# Design review of a minibinder against a PTS system protein

The target was a PTS system protein from Mycoplasmatota.

Target sequence: MTKKDKFNLVLLTIFTFGFCWLHWHLQNKKRKNIILGKKDLNISDAKSDELISLLGGVDNIISLSAKGSKLIVEVSDKNIVNVNQIKSKKIASGIMISTSKITLIMGEQAHSYAQKFNK

Starting binder sequence: SEEAQEQLNIVRAGKKMMRMMRKDLQNDLELAANDPDKEYKMEIRNMISMASDIIDMAEELESEYEEELAQ

Predicted structure:
């Protein structure tokens, strides 16, 4: 490959990537606004009910609060919490289980769930 | 030669643009750290990888022009 051919290839590749980046950036502007809560990022009743059911039902939940990107759930019986379904449904990116607390790492949605539950 | 210097300057500008775009993508990945959308994060990582490959190509070409101009 000649140096002239490499120059043309590199420029073409940079230009092509730049266009793809711009397209992706424009698409993700809407997504970023949703993630950051700049658009209607309200948790539906169905999504809230789904999480409550997976946590063993409303009777199993002592408290549900958000701290930063984490949803901290205090439960009566951690053994009836369906941790596998919470992971498989991608409700949380991480789950920490202690004696009576389950911590769900889910980002900005943590506040939405807490707000919905405590309404 | 004048042509080679102009082409080196263009390659350096292009490399700088690629590094800016990669940095923007790295920031997007950081903002998405707790996002449950695995496909979204994978797309960002793929674009960062492609940007890195393009920067490597530009660095190789930059070195070739630098050697030519040093003769």
């Amino acid at each position: 490959m000649t140096k002239k051919d490499k120059f043309n290839l590199v420029l073409l590749t940079i230009f092509t990537f730049g266009f793809c980046w711009l397209h992706w950036h424009l698409q993700n502007k809407k997504r970023k606004n949703i993630i950051l809560g700049k658009k209607d990022l309200n948790i539906s009743d169905a999504k809230s009910d789904e999480l409550i059911s997976l946590l063993g039902g409303v009777d199993n939940i002592i408290s549900l609060s958000a701290k930063g990107s984490k949803l901290i759930v205090e439960v009566s019986d951690k053994n009836i919490v369906n941790v596998n379904q919470i992971k498989s449904k991608k409700i949380a990116s991480g789950i920490m289980i202690s004696t009576s607390k389950i911590t769900l790492i889910m980002g900005e949605q943590a506040h939405s769930y807490a707000q919905k539950f405590n309404k | 030669s004048e042509e080679a210097q102009e082409q080196l300057n263009i390659v350096r500008a292009g490399k700088k643009m690629m590094r800016m775009m990669r940095k923007d993508l790295q920031n997007d990945l950081e903002l998405a750290a707790n996002d449950p959308d695995k496909e979204y994060k994978m797309e960002i990582r793929n674009m960062i990888s492609m940007a890195s490959d393009i920067i490597d190509m530009a660095e190789e070409l930059e070195s070739e022009y630098e050697e030519e101009l040093a003769q």

All structures and binding outcomes here were predicted, not measured, with designs compared by a model's score for the interface.

1. D35E left the score about level with that of the starting design, which remained the incumbent. In the binder's loop, Asp35 had only grazed target Ile35. The longer glutamate rested against it and formed a salt bridge with target Arg31, while binder Tyr40 also reached Ile35. The added contacts brought no clear benefit.

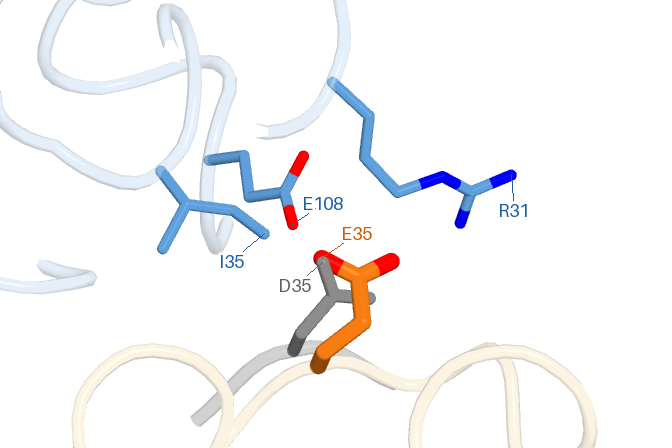
D35E is shown with target Arg31, Ile35 and Glu108, with the old side chain gray, the new one orange and target residues blue. Only one of the repeated predictions is pictured each time, with dashes for its possible hydrogen bonds; a bond that most other predictions lack is treated as absent in the text.

2. Q7Y made no appreciable difference and was not kept. On helix 1, tyrosine lay against target Phe7 just as glutamine had. Binder Asp24 gained a salt bridge to target Lys32, but binder Tyr65 lost its contact with Phe7, possibly an even trade.

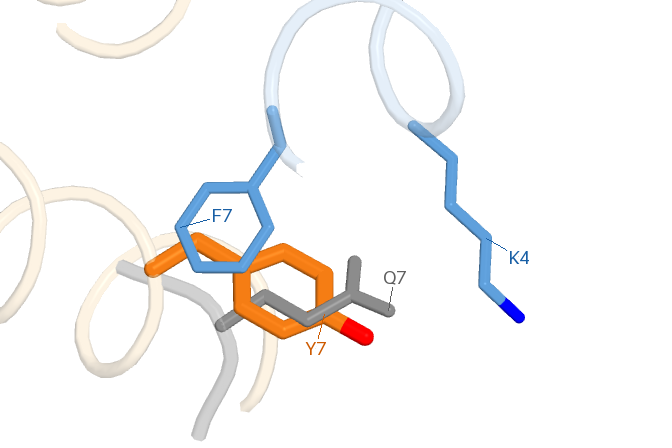
Q7Y is shown with target Lys4 and Phe7.

3. E3D/Q7M roughly tied with the incumbent and was set aside. Neither acid at binder position 3 had a lasting contact, and methionine took over glutamine's place against target Phe7. A new contact between binder Glu64 and target Lys3 had no evident effect.

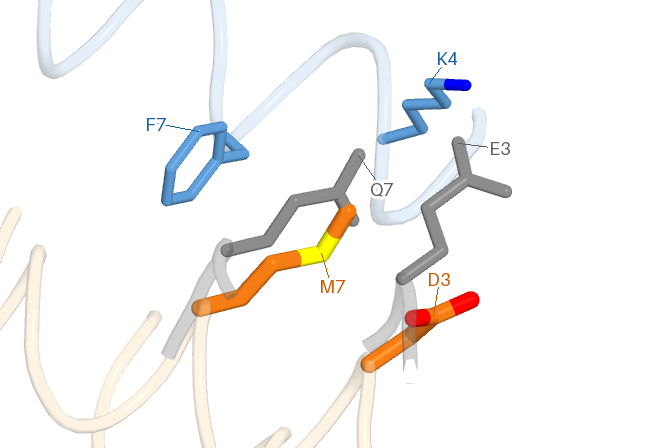
E3D/Q7M is shown with target Lys4 and Phe7.

4. E64R/Y65W was far inferior by the score. On helix 2, Glu64 had formed a salt bridge with target Lys6, and Tyr65 had rested on target Lys3 and Phe7. The mutant could not be placed reliably, so its contacts were unknown. Arginine may have been repelled by the lysines, or tryptophan may have fitted poorly.

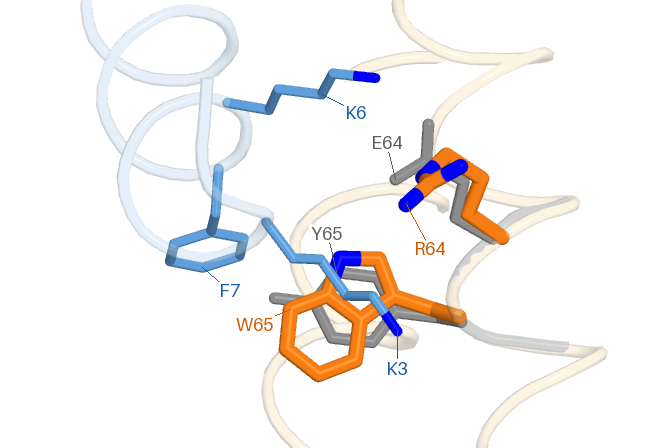
E64R/Y65W is overlaid on the earlier design's pose, with target Lys3, Lys6 and Phe7.

5. E43M/M47A also proved far inferior. Binder Met47, on helix 2, had lain among target Phe17, Trp21 and Trp24, whereas alanine scarcely reached Phe17. Methionine at binder position 43 met Trp24 more fully than glutamate had. Emptying the space between the aromatic rings was a plausible cause, although neither change was tested alone.

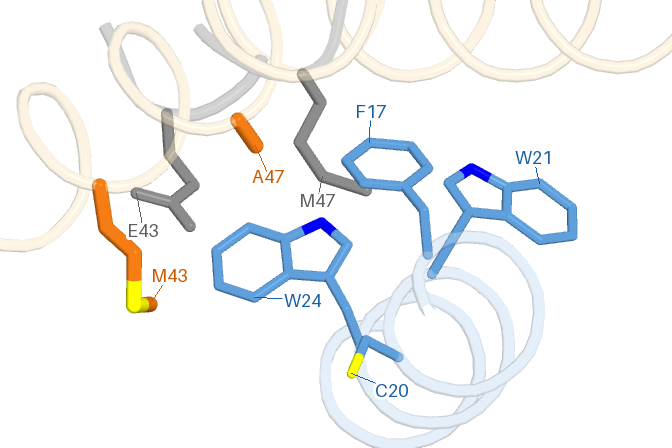
E43M/M47A is shown with target Phe17, Cys20, Trp21 and Trp24.

6. M21V scored on a par with the incumbent, which stayed. Binder Met21, on helix 1, had covered target Phe17, Gly18 and Trp21, and the shorter valine kept only Trp21. That ring lost its hydrogen bond to binder Asp24 and its contact with binder Met47, while binder Glu43 gained a hydrogen bond to target Trp24. Methionine's full reach seemed dispensable here.

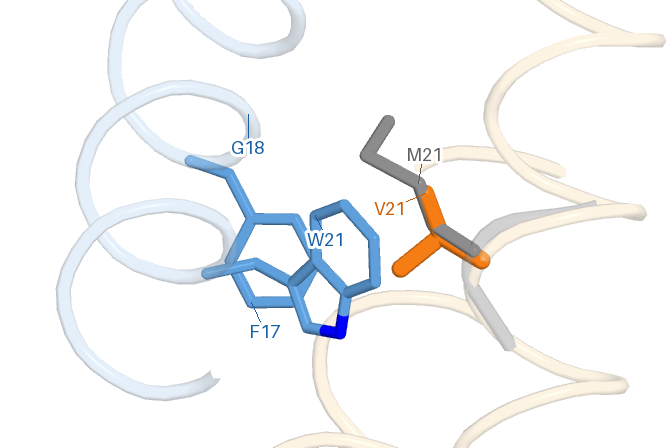
M21V is shown with target Phe17, Gly18 and Trp21.

7. N34R was neutral by the score and was not carried forward. Neither asparagine nor arginine at this binder loop position engaged the target consistently, so the added charge apparently found no partner.

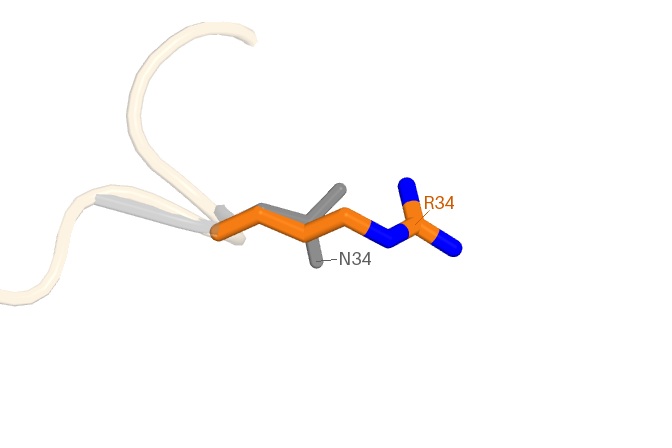
N34R is shown with the old binder overlaid on the new pose and no target residue near enough to draw.

8. With Q7E/K16M, the score hardly moved and the incumbent stood. Binder Glu7 retained the contact with target Phe7, and both it and binder Glu3 formed salt bridges to target Lys4. Binder position 16 had no stable contact before or after. Exposed ion pairs compete with water, which may explain why these added so little.

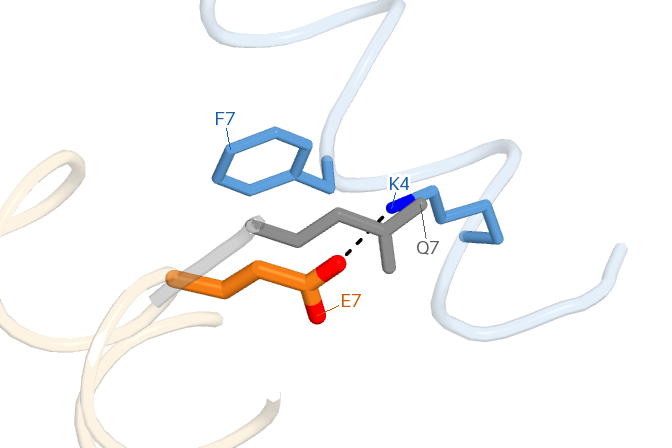
Q7E is shown with target Lys4 and Phe7.

9. L31I/E43K was superior by the score and became the incumbent. On helix 1, Leu31 had lacked a steady partner, but isoleucine settled against target Lys32. On helix 2, lysine lay against target Trp24, which Glu43 had only brushed. Hydrogen bonds appeared from binder Asp28 to target Trp24 and from binder Tyr40 to target Asn28, while binder Met47 left target Trp21. Lysine's long, positively tipped chain may suit an indole ring, but the gain could not be assigned to either change.

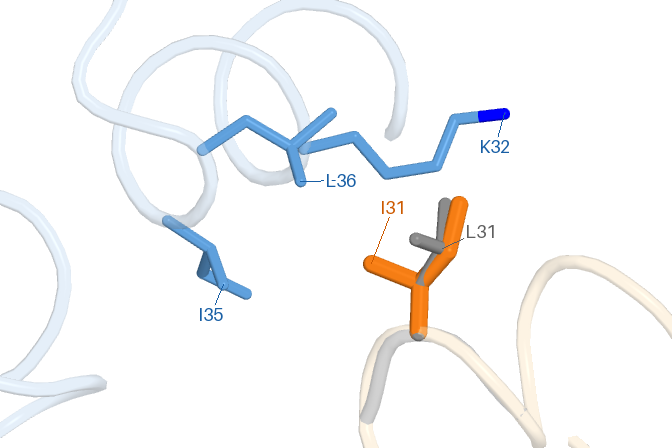
L31I is shown with target Lys32, Ile35 and Leu36, with the old binder overlaid on the new pose.

10. A51D was inferior to the new incumbent. Both residues at this helix 2 position touched target Phe17, but aspartate probably paid a price for shedding water beside a nonpolar ring. Binder Leu25 also lost contact with target Trp24, and binder Tyr40 lost its hydrogen bond to target Asn28.

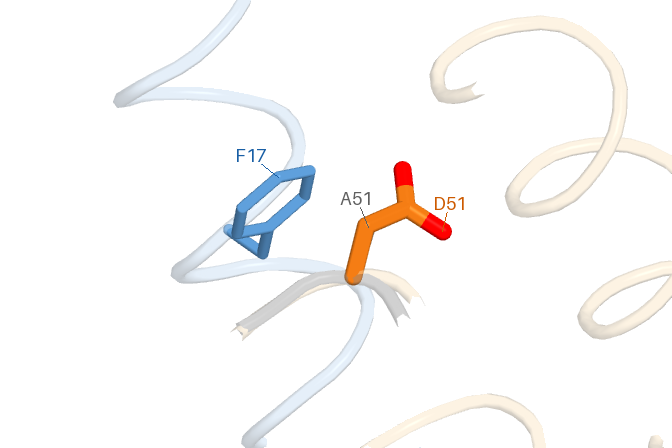
A51D is shown with target Phe17, with the old binder overlaid on the new pose.

11. Q7M, now on its own, essentially matched the incumbent and was not adopted. Methionine preserved the contact with target Phe7, while binder Leu25 slipped off target Trp24. Glutamine, tyrosine, glutamate and methionine had all reached Phe7 with similar results, suggesting a permissive position.

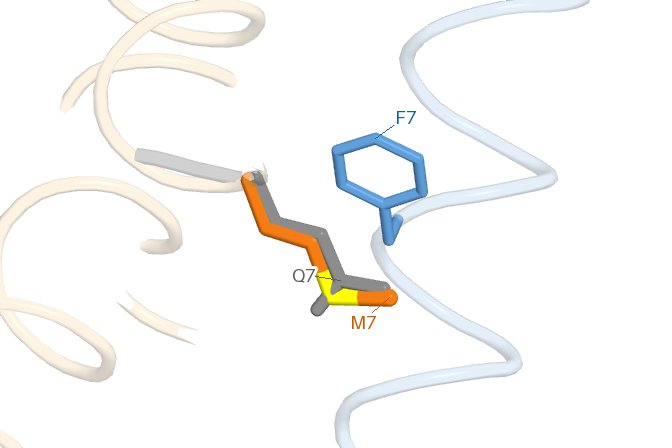
Q7M is shown with target Phe7, with the old binder overlaid on the new pose.

12. A58L/Y65W gave a greatly inferior score. On helix 2, Ala58 had just skimmed target Val10, and leucine pressed on both Val10 and Ile14. Tryptophan, however, kept none of Tyr65's hold on target Lys3 and Phe7. Binder Ile10, Leu25 and Met57 also parted from target Leu11, Phe17 and Val10, respectively. Leucine may have wedged the helices apart, though Y65W could equally have been responsible.

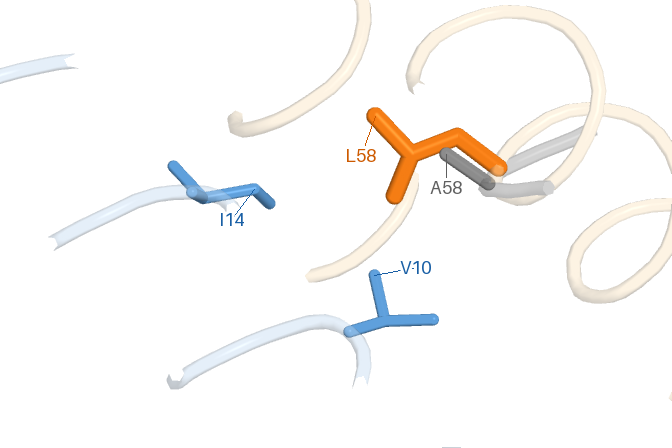
A58L is shown with target Val10 and Ile14.

13. I54V/A58F was likewise far inferior. Binder Ile54, on helix 2, had spanned target Thr13 and Phe17, but valine reached only Thr13. Phenylalanine met target Val10 and Ile14, while binder Ile10, Met18 and Leu25 lost target Leu11, Ile14 and Phe17, respectively. Bulk at position 58 again coincided with lost packing elsewhere, suggesting crowding, but its effect could not be separated from that of shortening Ile54.

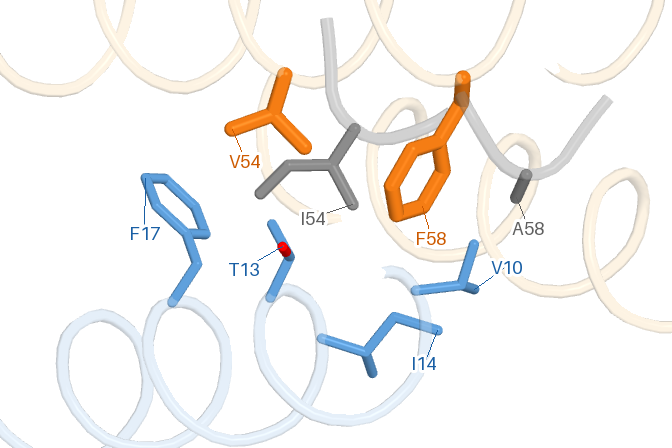
I54V/A58F is shown with target Val10, Thr13, Ile14 and Phe17.

14. M18Y came out inferior by the score. On helix 1, tyrosine kept methionine's contacts with target Ile14 and Phe17 and added hydrogen bonds to the target backbone at Ile14 and Gly18. Binder Met47 also gained contact with Phe17. However, binder Ile10 and Met21 left target Leu11 and Gly18, respectively, and binder Asp24 lost its hydrogen bond to target Trp21. The rigid ring perhaps displaced neighbours that flexible methionine had accommodated.

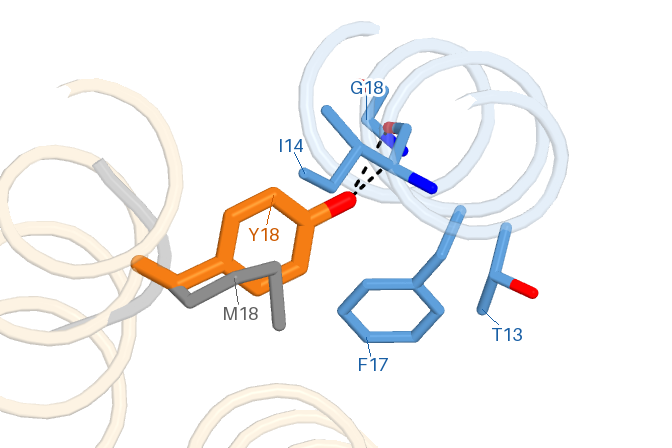
M18Y is shown with target Thr13, Ile14, Phe17 and Gly18.

15. I54E was inferior by a wide margin. Glutamate still touched target Thr13 and Phe17, and only the hydrogen bond from binder Tyr40 to target Asn28 disappeared. The contacts alone did not explain so large a drop. As with A51D, the likely cost was burying a charge against Phe17.

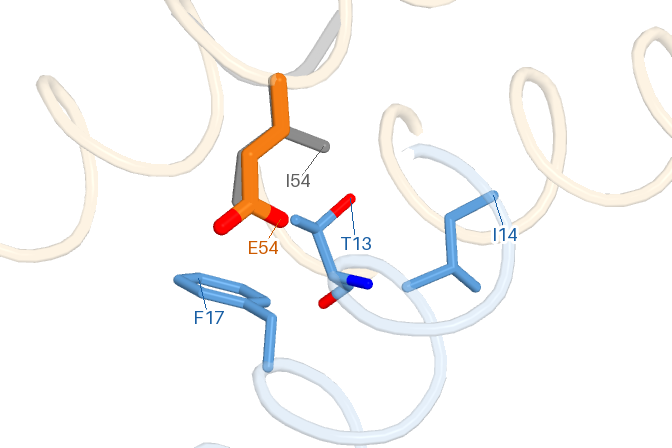
I54E is shown with target Thr13, Ile14 and Phe17.

16. D35E, this time added to L31I/E43K, was superior by the score and became the incumbent. Here binder Asp35 had formed a salt bridge with target Arg31, which glutamate exchanged for packing on target Ile35. Binder Tyr40 also gained Ile35, while binder Leu25 lost target Trp24. The same change had been neutral in the first mutant despite similar Ile35 contacts, so its value apparently depended on the surrounding residues in a way the contacts did not settle.

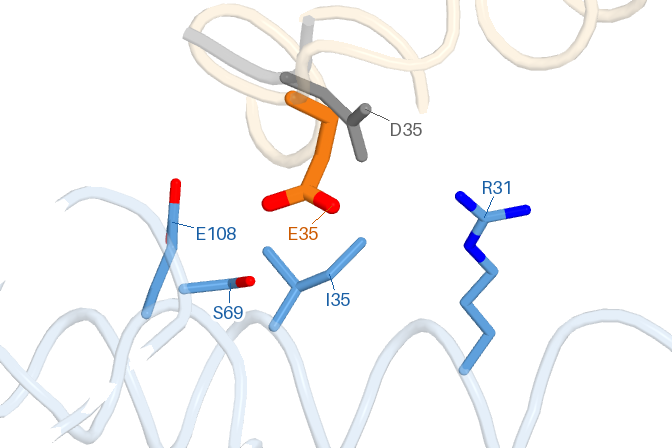
D35E is shown with target Arg31, Ile35, Ser69 and Glu108.

The best design overall carried L31I/D35E/E43K. It was far superior to the start by the score, and its interface was predicted with confidence.

Final binder sequence: SEEAQEQLNIVRAGKKMMRMMRKDLQNDLEIAANEPDKEYKMKIRNMISMASDIIDMAEELESEYEEELAQ

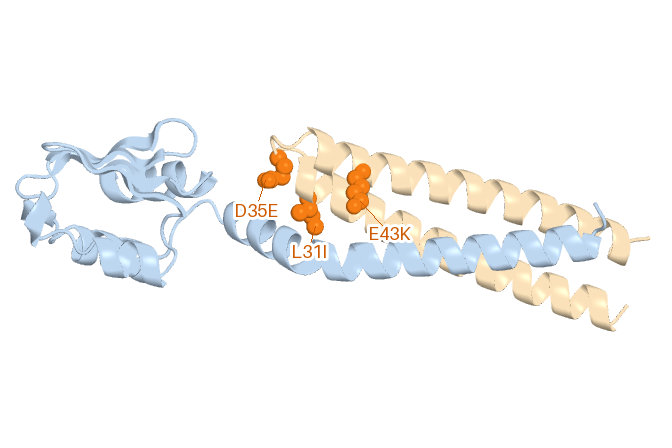
The final complex is shown with the target pale blue, the binder pale orange and side chains that differ from the start as orange spheres.

The predictions favored a nonpolar binder face along target Phe7, Val10, Ile14, Phe17, Trp21 and Trp24. Binder Ile10, Met18, Leu25, Ile44, Met47, Ala51, Ile54 and Leu61 supplied much of it. Single changes supported methionine over tyrosine at 18 and nonpolar residues over acids at 51 and especially 54. Paired changes suggested, less firmly, a long hydrophobic side chain at 47, a small one at 58 and tyrosine at 65.

Around that face, the favored design set binder Asp28, Asp37, Glu64 and Glu68 opposite target Lys32, Arg31, Lys6 and Lys3, respectively, with hydrogen bonds from binder Asp24, Asp28 and Tyr40. The predicted gains came in and around the binder's loop, from Ile31 and Lys43 together and then Glu35, facing the target between Trp24 and Lys39. Binder positions 3, 7, 16, 21 and 34 tolerated the changes tried without benefit. The predictions argued against acids beside target Phe17 and, on paired evidence only, against bulk at binder position 58, arginine at 64 and tryptophan at 65.